# Side-chain swaps in a nanobody against a Paenibacillus HPt domain-containing protein

A glutamate sits beside a hydrophobic patch on a helical face of the target, an HPt domain-containing protein from Paenibacillus. All structures and binding outcomes described here are computed predictions, and none comes from an experiment.

Target sequence: MDQTPIKVWVDEDIAELIPGYMERRRVDLVMISEALQVEDFEKIMVIGHSMKGSGGGYGFPFISEIGRELEGHVVLKNAEGIILCRDLLEYYIRHLDILVKPSER

Starting nanobody: EVQLVESGGGLVQPGGSLTLSCAASGFSVSNYNMAWYRQAPGKKRELVAGIWAEGVIIYMDSVKGRFTISRDNAKNSVYLQMNSLRAEDTAVYYCARSSSLVNLLKGEFDSWGQGTLVTVSS

Here is the predicted structure of the unmutated complex.
């Protein structure tokens, strides 16, 4: 499959935290799918809230926006919207090319 | 008034290239999620390529490697460079805007243009 990398520049001061942050997001993909299968919308809401609150601070405002929309679909119990948010998150993570910029302190 | 005006369509031979343009007015393309959709006769509209406000780009699998979406904020325009065109690329191409990440994927837009016809034929 052809790959179109999504380039994101992150501050060198936080670069060592990024692999762990992304691994947690990969776990979220599985947890969203499993929670949806049993209609555990509260678990999906917690995941969405965590993504919304954390993405921007780690240099990934797109993850924060996915979290915000995921919360909205959870409120409506809109399974299609939840699946689309999960799929968009998976695509984003899979195609990231993270680049490190020097600290400006 | 929000407007999206597509241009650049036409008749092209298989293997050929075209560049589609979408001129936007009434809003800044940098602030919205933008997409190219296409509709072939008798088919449903389908996503061709999307470019989200944060710069994320997605292509449908059948055009990946052949098409390139881009945005020029200074000209307030979105482009679709189409290379290695095939008969199945024949369709009316639409430029669309959405403030929602997932509605862009669902084909539920808050604005879209009138379209530009691309015909790929011998």
């Amino acid at each position: 499959m052809d790959q179109t990398p999504i380039k994101v520049w992150v501050d060198e001061d936080i670069a060592e935290l990024i692999p762990g942050y992304m691994e947690r997001r990969r776990v979220d993909l599985v947890m969203i799918s499993e929670a949806l299968q049993v209609e555990d919308f509260e678990k999906i809401m917690v995941i969405g809230h965590s993504m919304k609150g954390s993405g921007g601070g780690y240099g990934f405002p797109f993850i924060s926006e996915i979290g915000r929309e995921l919360e909205g679909h959870v409120v409506l119990k809109n399974a299609e919207g939840i699946i689309l948010c999960r799929d968009l998150l998976e695509y984003y993570i899979r195609h990231l090319d993270i680049l490190v910029k020097p600290s400006e302190r | 008034e929000v407007q999206l005006v597509e241009s650049g369509g036409g008749l092209v031979q298989p293997g050929g290239s075209l560049t589609l343009s979408c001129a936007a007015s009434g809003f800044s393309v940098s602030n919205y999620n933008m997409a190219w959709y296409r509709q072939a006769p008798g088919k449903k509209r389908e996503l061709v390529a999307g470019i989200w406000a944060e710069g994320v780009i997605i292509y449908m699998d059948s055009v990946k490697g052949r098409f390139t979406i881009s945005r020029d904020n200074a000209k307030n325009s979105v482009y679709l460079q189409m290379n290695s065109l095939r008969a199945e690329d024949t369709a009316v191409y639409y430029c669309a805007r959405s403030s929602s990440l997932v509605n862009l994927l669902k084909g539920e837009f808050d604005s879209w243009g009138q379209g530009t016809l691309v015909t790929v034929s011998s």

Numbering is sequential along each chain and follows no antibody scheme. The glutamate, target Glu69, initially hydrogen bonds to Ser100 and the backbone of Leu101 and Val102 in the binder's CDR3 loop, while CDR2 covers target Phe62, Tyr91 and Tyr92. Each variant is made from the running best nanobody and compared with it.

## Val56 to Phe, Ile58 to Val, Ser99 to Asn and Leu101 to Trp

Together, these swaps are computed to be unfavorable and are dropped. Binder Leu101 originally nestles among target Phe62, Glu65, Ile66, Glu69 and Leu88, and binder Val56 meets target Ile6, Phe62 and Tyr92. The variant cannot be placed reliably, perhaps because large rings overfill these spaces.

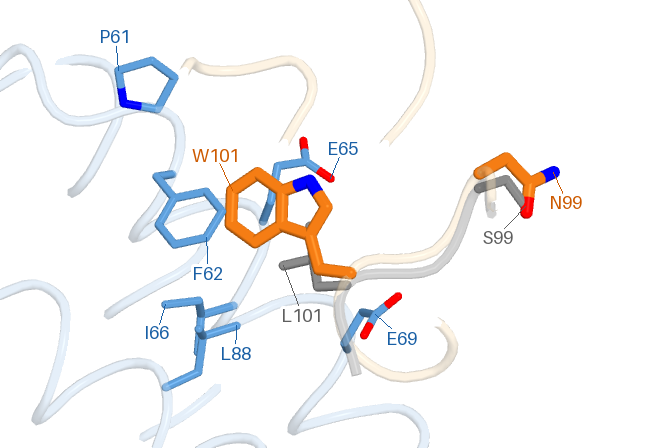
Leu101 to Trp and Ser99 to Asn are overlaid on the earlier pose, with old side chains gray, new ones orange and target residues, including Phe62 and Glu69, blue. Each close-up shows one of several predicted models, with close polar atoms joined by dashes; the description keeps to bonds found in a majority of the models.

## Ala53 to Arg and Leu101 to Met

Predicted binding is improved by this pair, which enters the running best. In CDR2, Arg53 forms a salt bridge with target Glu65, where alanine had no lasting contact. Binder Met101 keeps leucine's neighbors and its backbone bond to target Glu69. Either the added charge pair or methionine's flexibility could account for the gain.

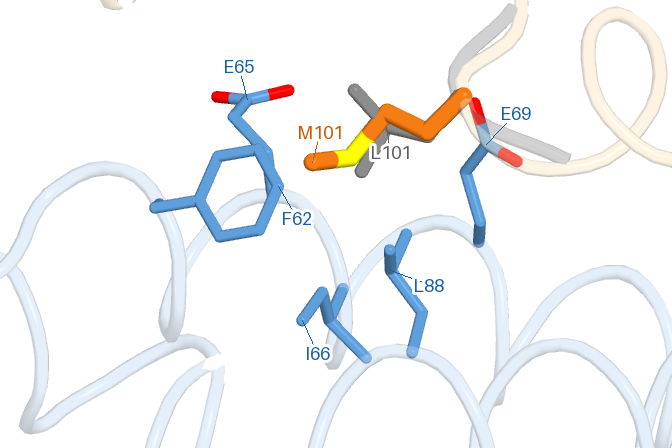
Leu101 to Met is shown among target Phe62, Glu65, Ile66, Glu69 and Leu88.

## Ser99 to Asp and Val102 to Leu

This variant is predicted to diminish binding sharply, and it has no dependable pose. Binder Ser99 only grazes target Glu69, so aspartate may bring like charges together. Binder Val102 rests against target His73, Leu84 and Cys85, where the longer leucine may displace the loop.

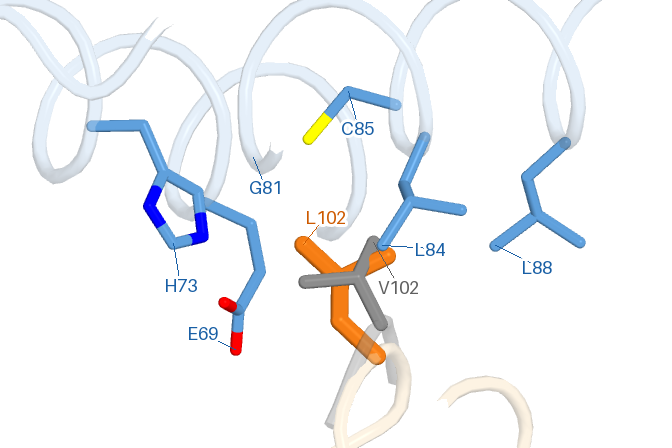
Val102 to Leu appears beside target Glu69, His73, Leu84 and Cys85.

## Ile57 to Thr and Met101 to Phe

Predicted binding is greatly reduced by these swaps, and no clear binding mode emerges. Binder Ile57 merely brushes target Tyr91, whereas Met101 is surrounded by target side chains. A rigid ring fitting poorly at 101 is the likelier cause, although neither swap is tested alone.

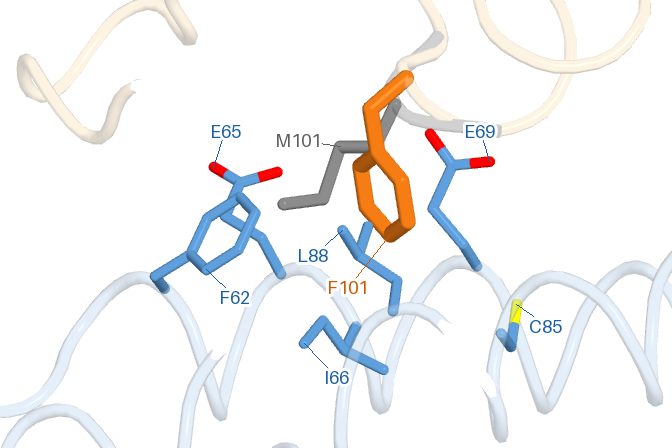
Met101 to Phe is drawn with target Phe62, Ile66, Glu69 and Leu88.

## Trp52 to Phe

Trp52 to Phe is predicted to boost binding strongly and is carried forward. The CDR2 tryptophan leans on target Phe62, while phenylalanine reaches both Phe62 and Leu88. The smaller ring seems to seat better on this hydrophobic patch, even though binder Val102 loses contact with target Cys85.

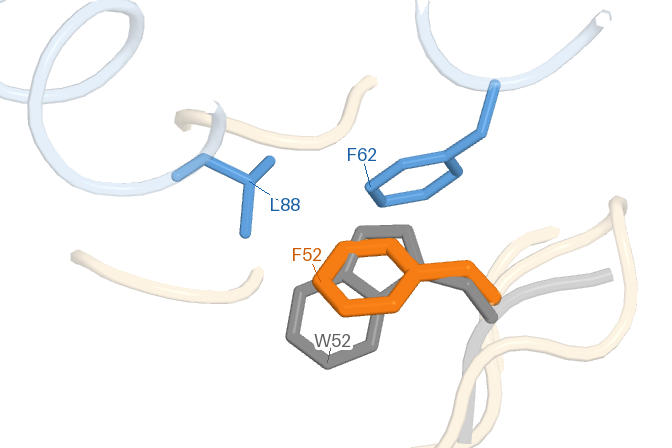
Trp52 to Phe is shown against target Phe62 and Leu88.

## Phe52 to Arg and Glu54 to Asp

The combination is computed to be highly unfavorable, leaving the nanobody's placement uncertain. Arginine would put a charge where binder Phe52 meets nonpolar target Phe62 and Leu88. Binder Glu54 lies against target Phe62 and Glu65, and aspartate would shorten its reach while keeping a negative charge near Glu65.

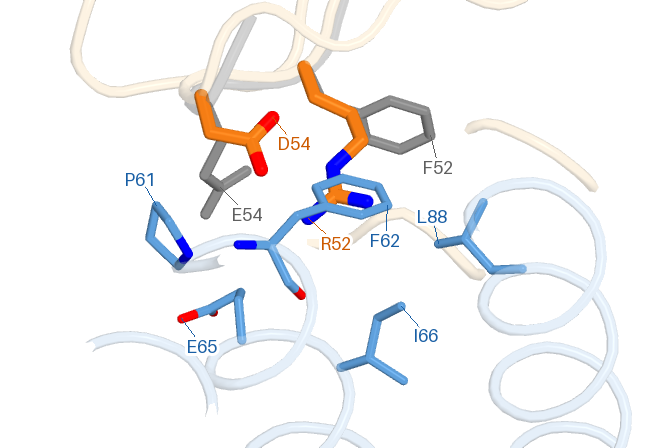
Phe52 to Arg and Glu54 to Asp are overlaid on the earlier pose near target Phe62, Glu65 and Leu88.

## Tyr59 to Leu, Met101 to Arg, Leu105 to Tyr and Lys106 to Arg

With these four swaps, predicted binding is much reduced, and no trustworthy complex results. Beforehand, binder Tyr59 skims target Thr4, Leu105 covers target Leu88, and Lys106 pairs with target Glu80. Burying a charge in place of Met101 could be costly, but the effects cannot be separated.

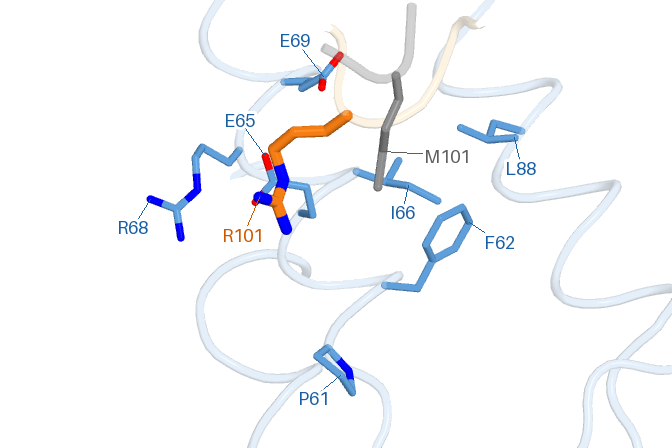
Met101 to Arg is superimposed on the earlier pose among target Phe62, Glu65, Ile66, Glu69 and Leu88.

## Tyr59 to Asn, Val102 to Thr, Lys106 to Arg and Phe109 to Met

This set is computed to be favorable, and all four swaps join the running best. Binder Thr102 retains valine's backbone bond and packing, adds hydrogen bonds to target Glu69 and His73, and regains target Cys85. Arg106 preserves the salt bridge to target Glu80, while binder Asn59 and Met109 make no persistent contact. Threonine, shaped like valine but bearing a hydroxyl, is a plausible contributor, though its effect is not isolated.

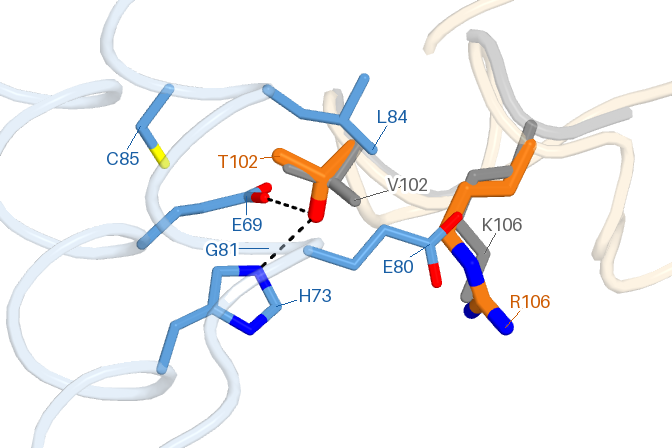
Val102 to Thr and Lys106 to Arg appear with target Glu69, His73, Glu80 and Leu84.

## Arg53 to Ser and Arg106 to Tyr

Replacing both arginines is predicted to diminish binding greatly. Binder Arg53 by now only grazes target Glu65, and serine makes no stable contact. Binder Tyr106 gives up target Glu80 but keeps Leu84 and hydrogen bonds to Asn78 and the Gly81 backbone. Losing two positive charges against an acidic surface may outweigh those new bonds.

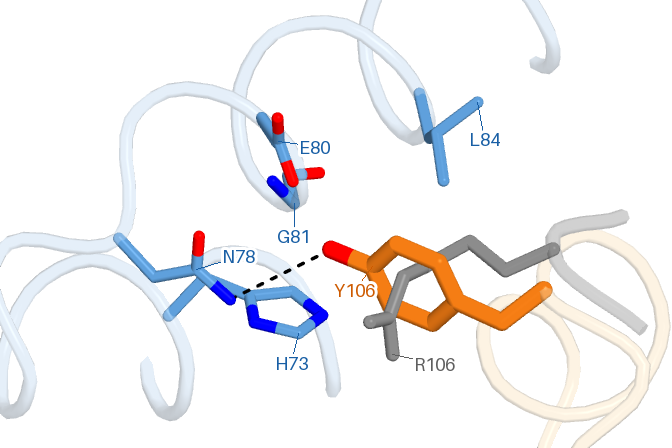
Arg106 to Tyr is shown near target Asn78, Glu80, Gly81 and Leu84.

## Phe52 to Leu, Ile58 to Arg, Ser100 to Asp and Leu105 to Arg

These swaps are computed to be very unfavorable, and the pose is unresolved. Binder Ser100 hydrogen bonds to target Glu69, which aspartate would probably repel. The arginines replace hydrophobic contacts with target Tyr91, Leu84 and Leu88, and Leu52 removes the ring facing target Phe62. Any of these could contribute.

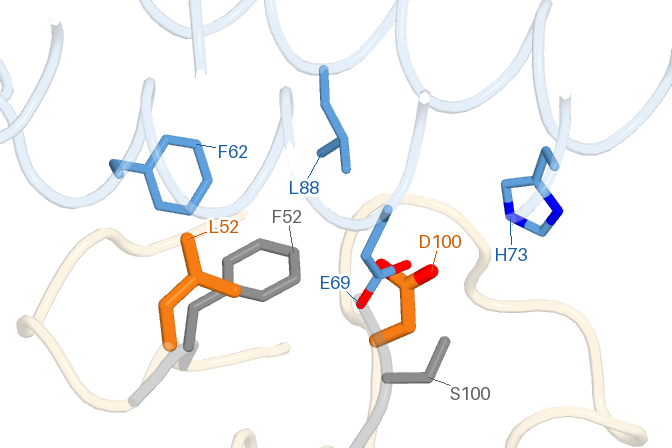
Ser100 to Asp and Phe52 to Leu are laid onto the earlier pose beside target Phe62, Glu69, His73 and Leu88.

## Phe52 to Tyr and Asn59 to Asp

Predicted binding is reduced in this variant. Binder Tyr52 still meets target Phe62 and Leu88, Asp59 makes glancing contact with target Tyr91, and framework Lys64 loses target Asp2. That loss, a hydroxyl on a nonpolar patch or the added negative charge might be responsible.

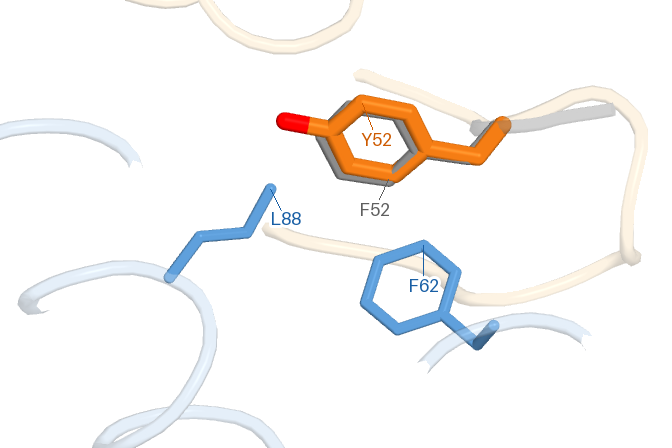
Phe52 to Tyr is drawn against target Phe62 and Leu88.

## Ile58 to Phe

With Ile58 to Phe, predicted binding is essentially unchanged, so isoleucine stays. The CDR2 ring keeps target Tyr91 and also reaches Met1 at the target's N terminus. Chain ends are often mobile, which may explain why the extra contact brings no clear benefit.

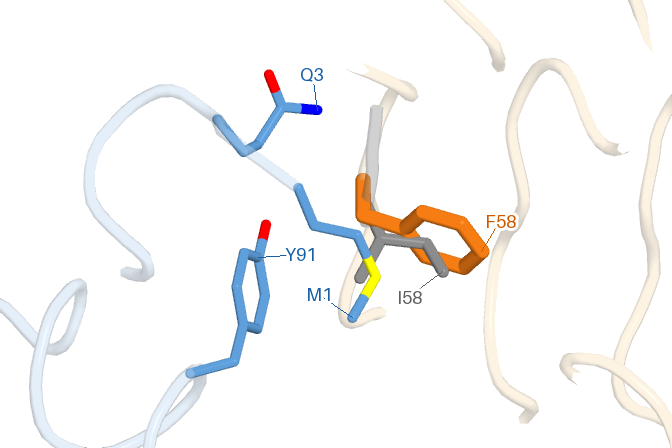
Ile58 to Phe appears with target Met1, Gln3 and Tyr91.

## Leu105 to Asn

Leu105 to Asn alone is predicted to diminish binding severely. The CDR3 leucine spans target Leu84 and Leu88, and with asparagine the nanobody finds no convincing placement. A polar amide presumably makes a poor cover for these two leucines.

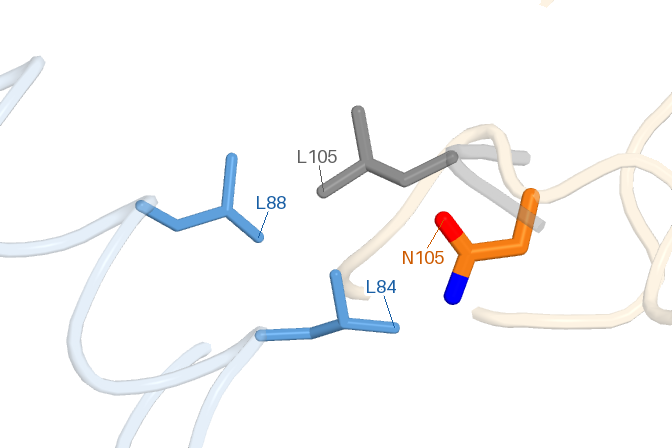
Leu105 to Asn is overlaid on the earlier pose at target Leu84 and Leu88.

## Thr102 to Val and Leu105 to Met

This pair is computed to be strongly unfavorable. Binder Val102 keeps the backbone bond to target Glu69 but loses the side-chain bonds to Glu69 and His73, along with the Cys85 contact. Binder Met105 holds target Leu88 but no longer reaches Leu84. Both swaps thin the interface, so they may share the cost.

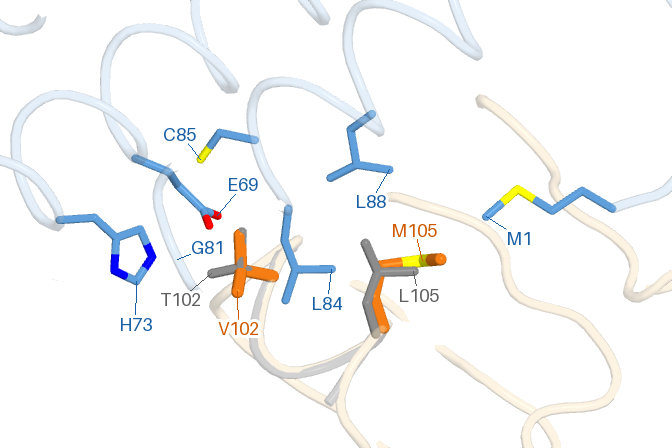
Thr102 to Val and Leu105 to Met are shown with target Glu69, His73, Leu84, Cys85 and Leu88.

## Arg106 to Lys

Arg106 to Lys leaves predicted binding about unchanged, and arginine is retained. Lysine still lies against target Glu80 and Leu84, though without the salt bridge. A long, positive side chain may therefore be enough here.

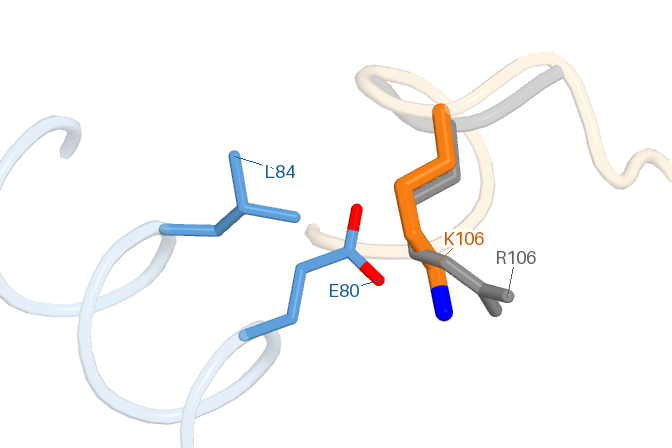
Arg106 to Lys is drawn beside target Glu80 and Leu84.

## Thr102 to Leu

For Thr102 to Leu, predicted binding is greatly reduced. Leucine touches target His73, Gly81, Leu84 and Cys85 but loses threonine's hydrogen bonds, including the backbone bond to target Glu69. Binder Leu105 also slips off target Leu84, suggesting that the extra bulk shifts the loop.

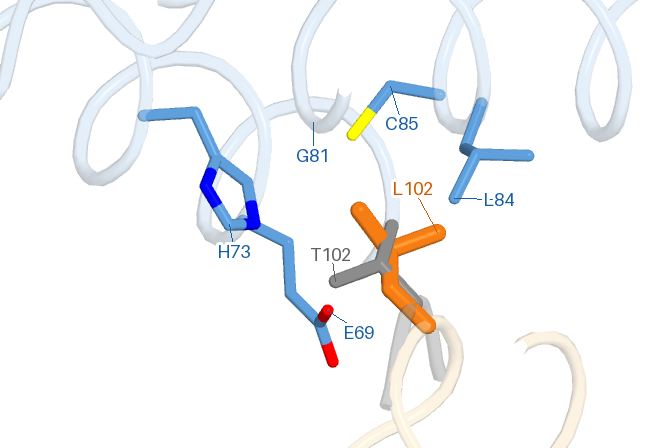
Thr102 to Leu appears among target Glu69, His73, Gly81, Leu84 and Cys85.

## The overall best design and what the target wants

The overall best carries Trp52 to Phe, Ala53 to Arg, Tyr59 to Asn, Leu101 to Met, Val102 to Thr, Lys106 to Arg and Phe109 to Met. Its predicted binding is greatly improved over the start, and its interface is confidently modelled.

Final nanobody: EVQLVESGGGLVQPGGSLTLSCAASGFSVSNYNMAWYRQAPGKKRELVAGIFREGVIINMDSVKGRFTISRDNAKNSVYLQMNSLRAEDTAVYYCARSSSMTNLLRGEMDSWGQGTLVTVSS

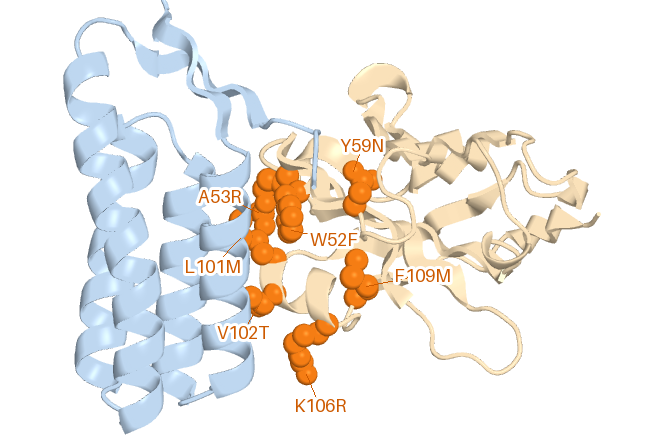
The final complex shows the target in pale blue and the binder in pale orange, with side chains that differ from the start as orange spheres.

The predictions favor a CDR3 that holds target Glu69 through Ser100, the backbone of residues 101 and 102, and a compact threonine at 102 that also bonds to target His73. Around this polar center they favor nonpolar packing: a flexible methionine at binder position 101, leucine at 105 across target Leu84 and Leu88, and phenylalanine at 52 against target Phe62 and Leu88. Binder Val56 and either isoleucine or phenylalanine at 58 cover the target's nearby tyrosines, while arginine or lysine at 106 suits target Glu80.

Single swaps argue against tryptophan at binder position 52, leucine at 102 and asparagine at 105. Combined swaps suggest, less firmly, avoiding rings or charge at 101, acidic residues near target Glu69, arginine on the hydrophobic patch, and the joint loss of positive charge at 53 and 106.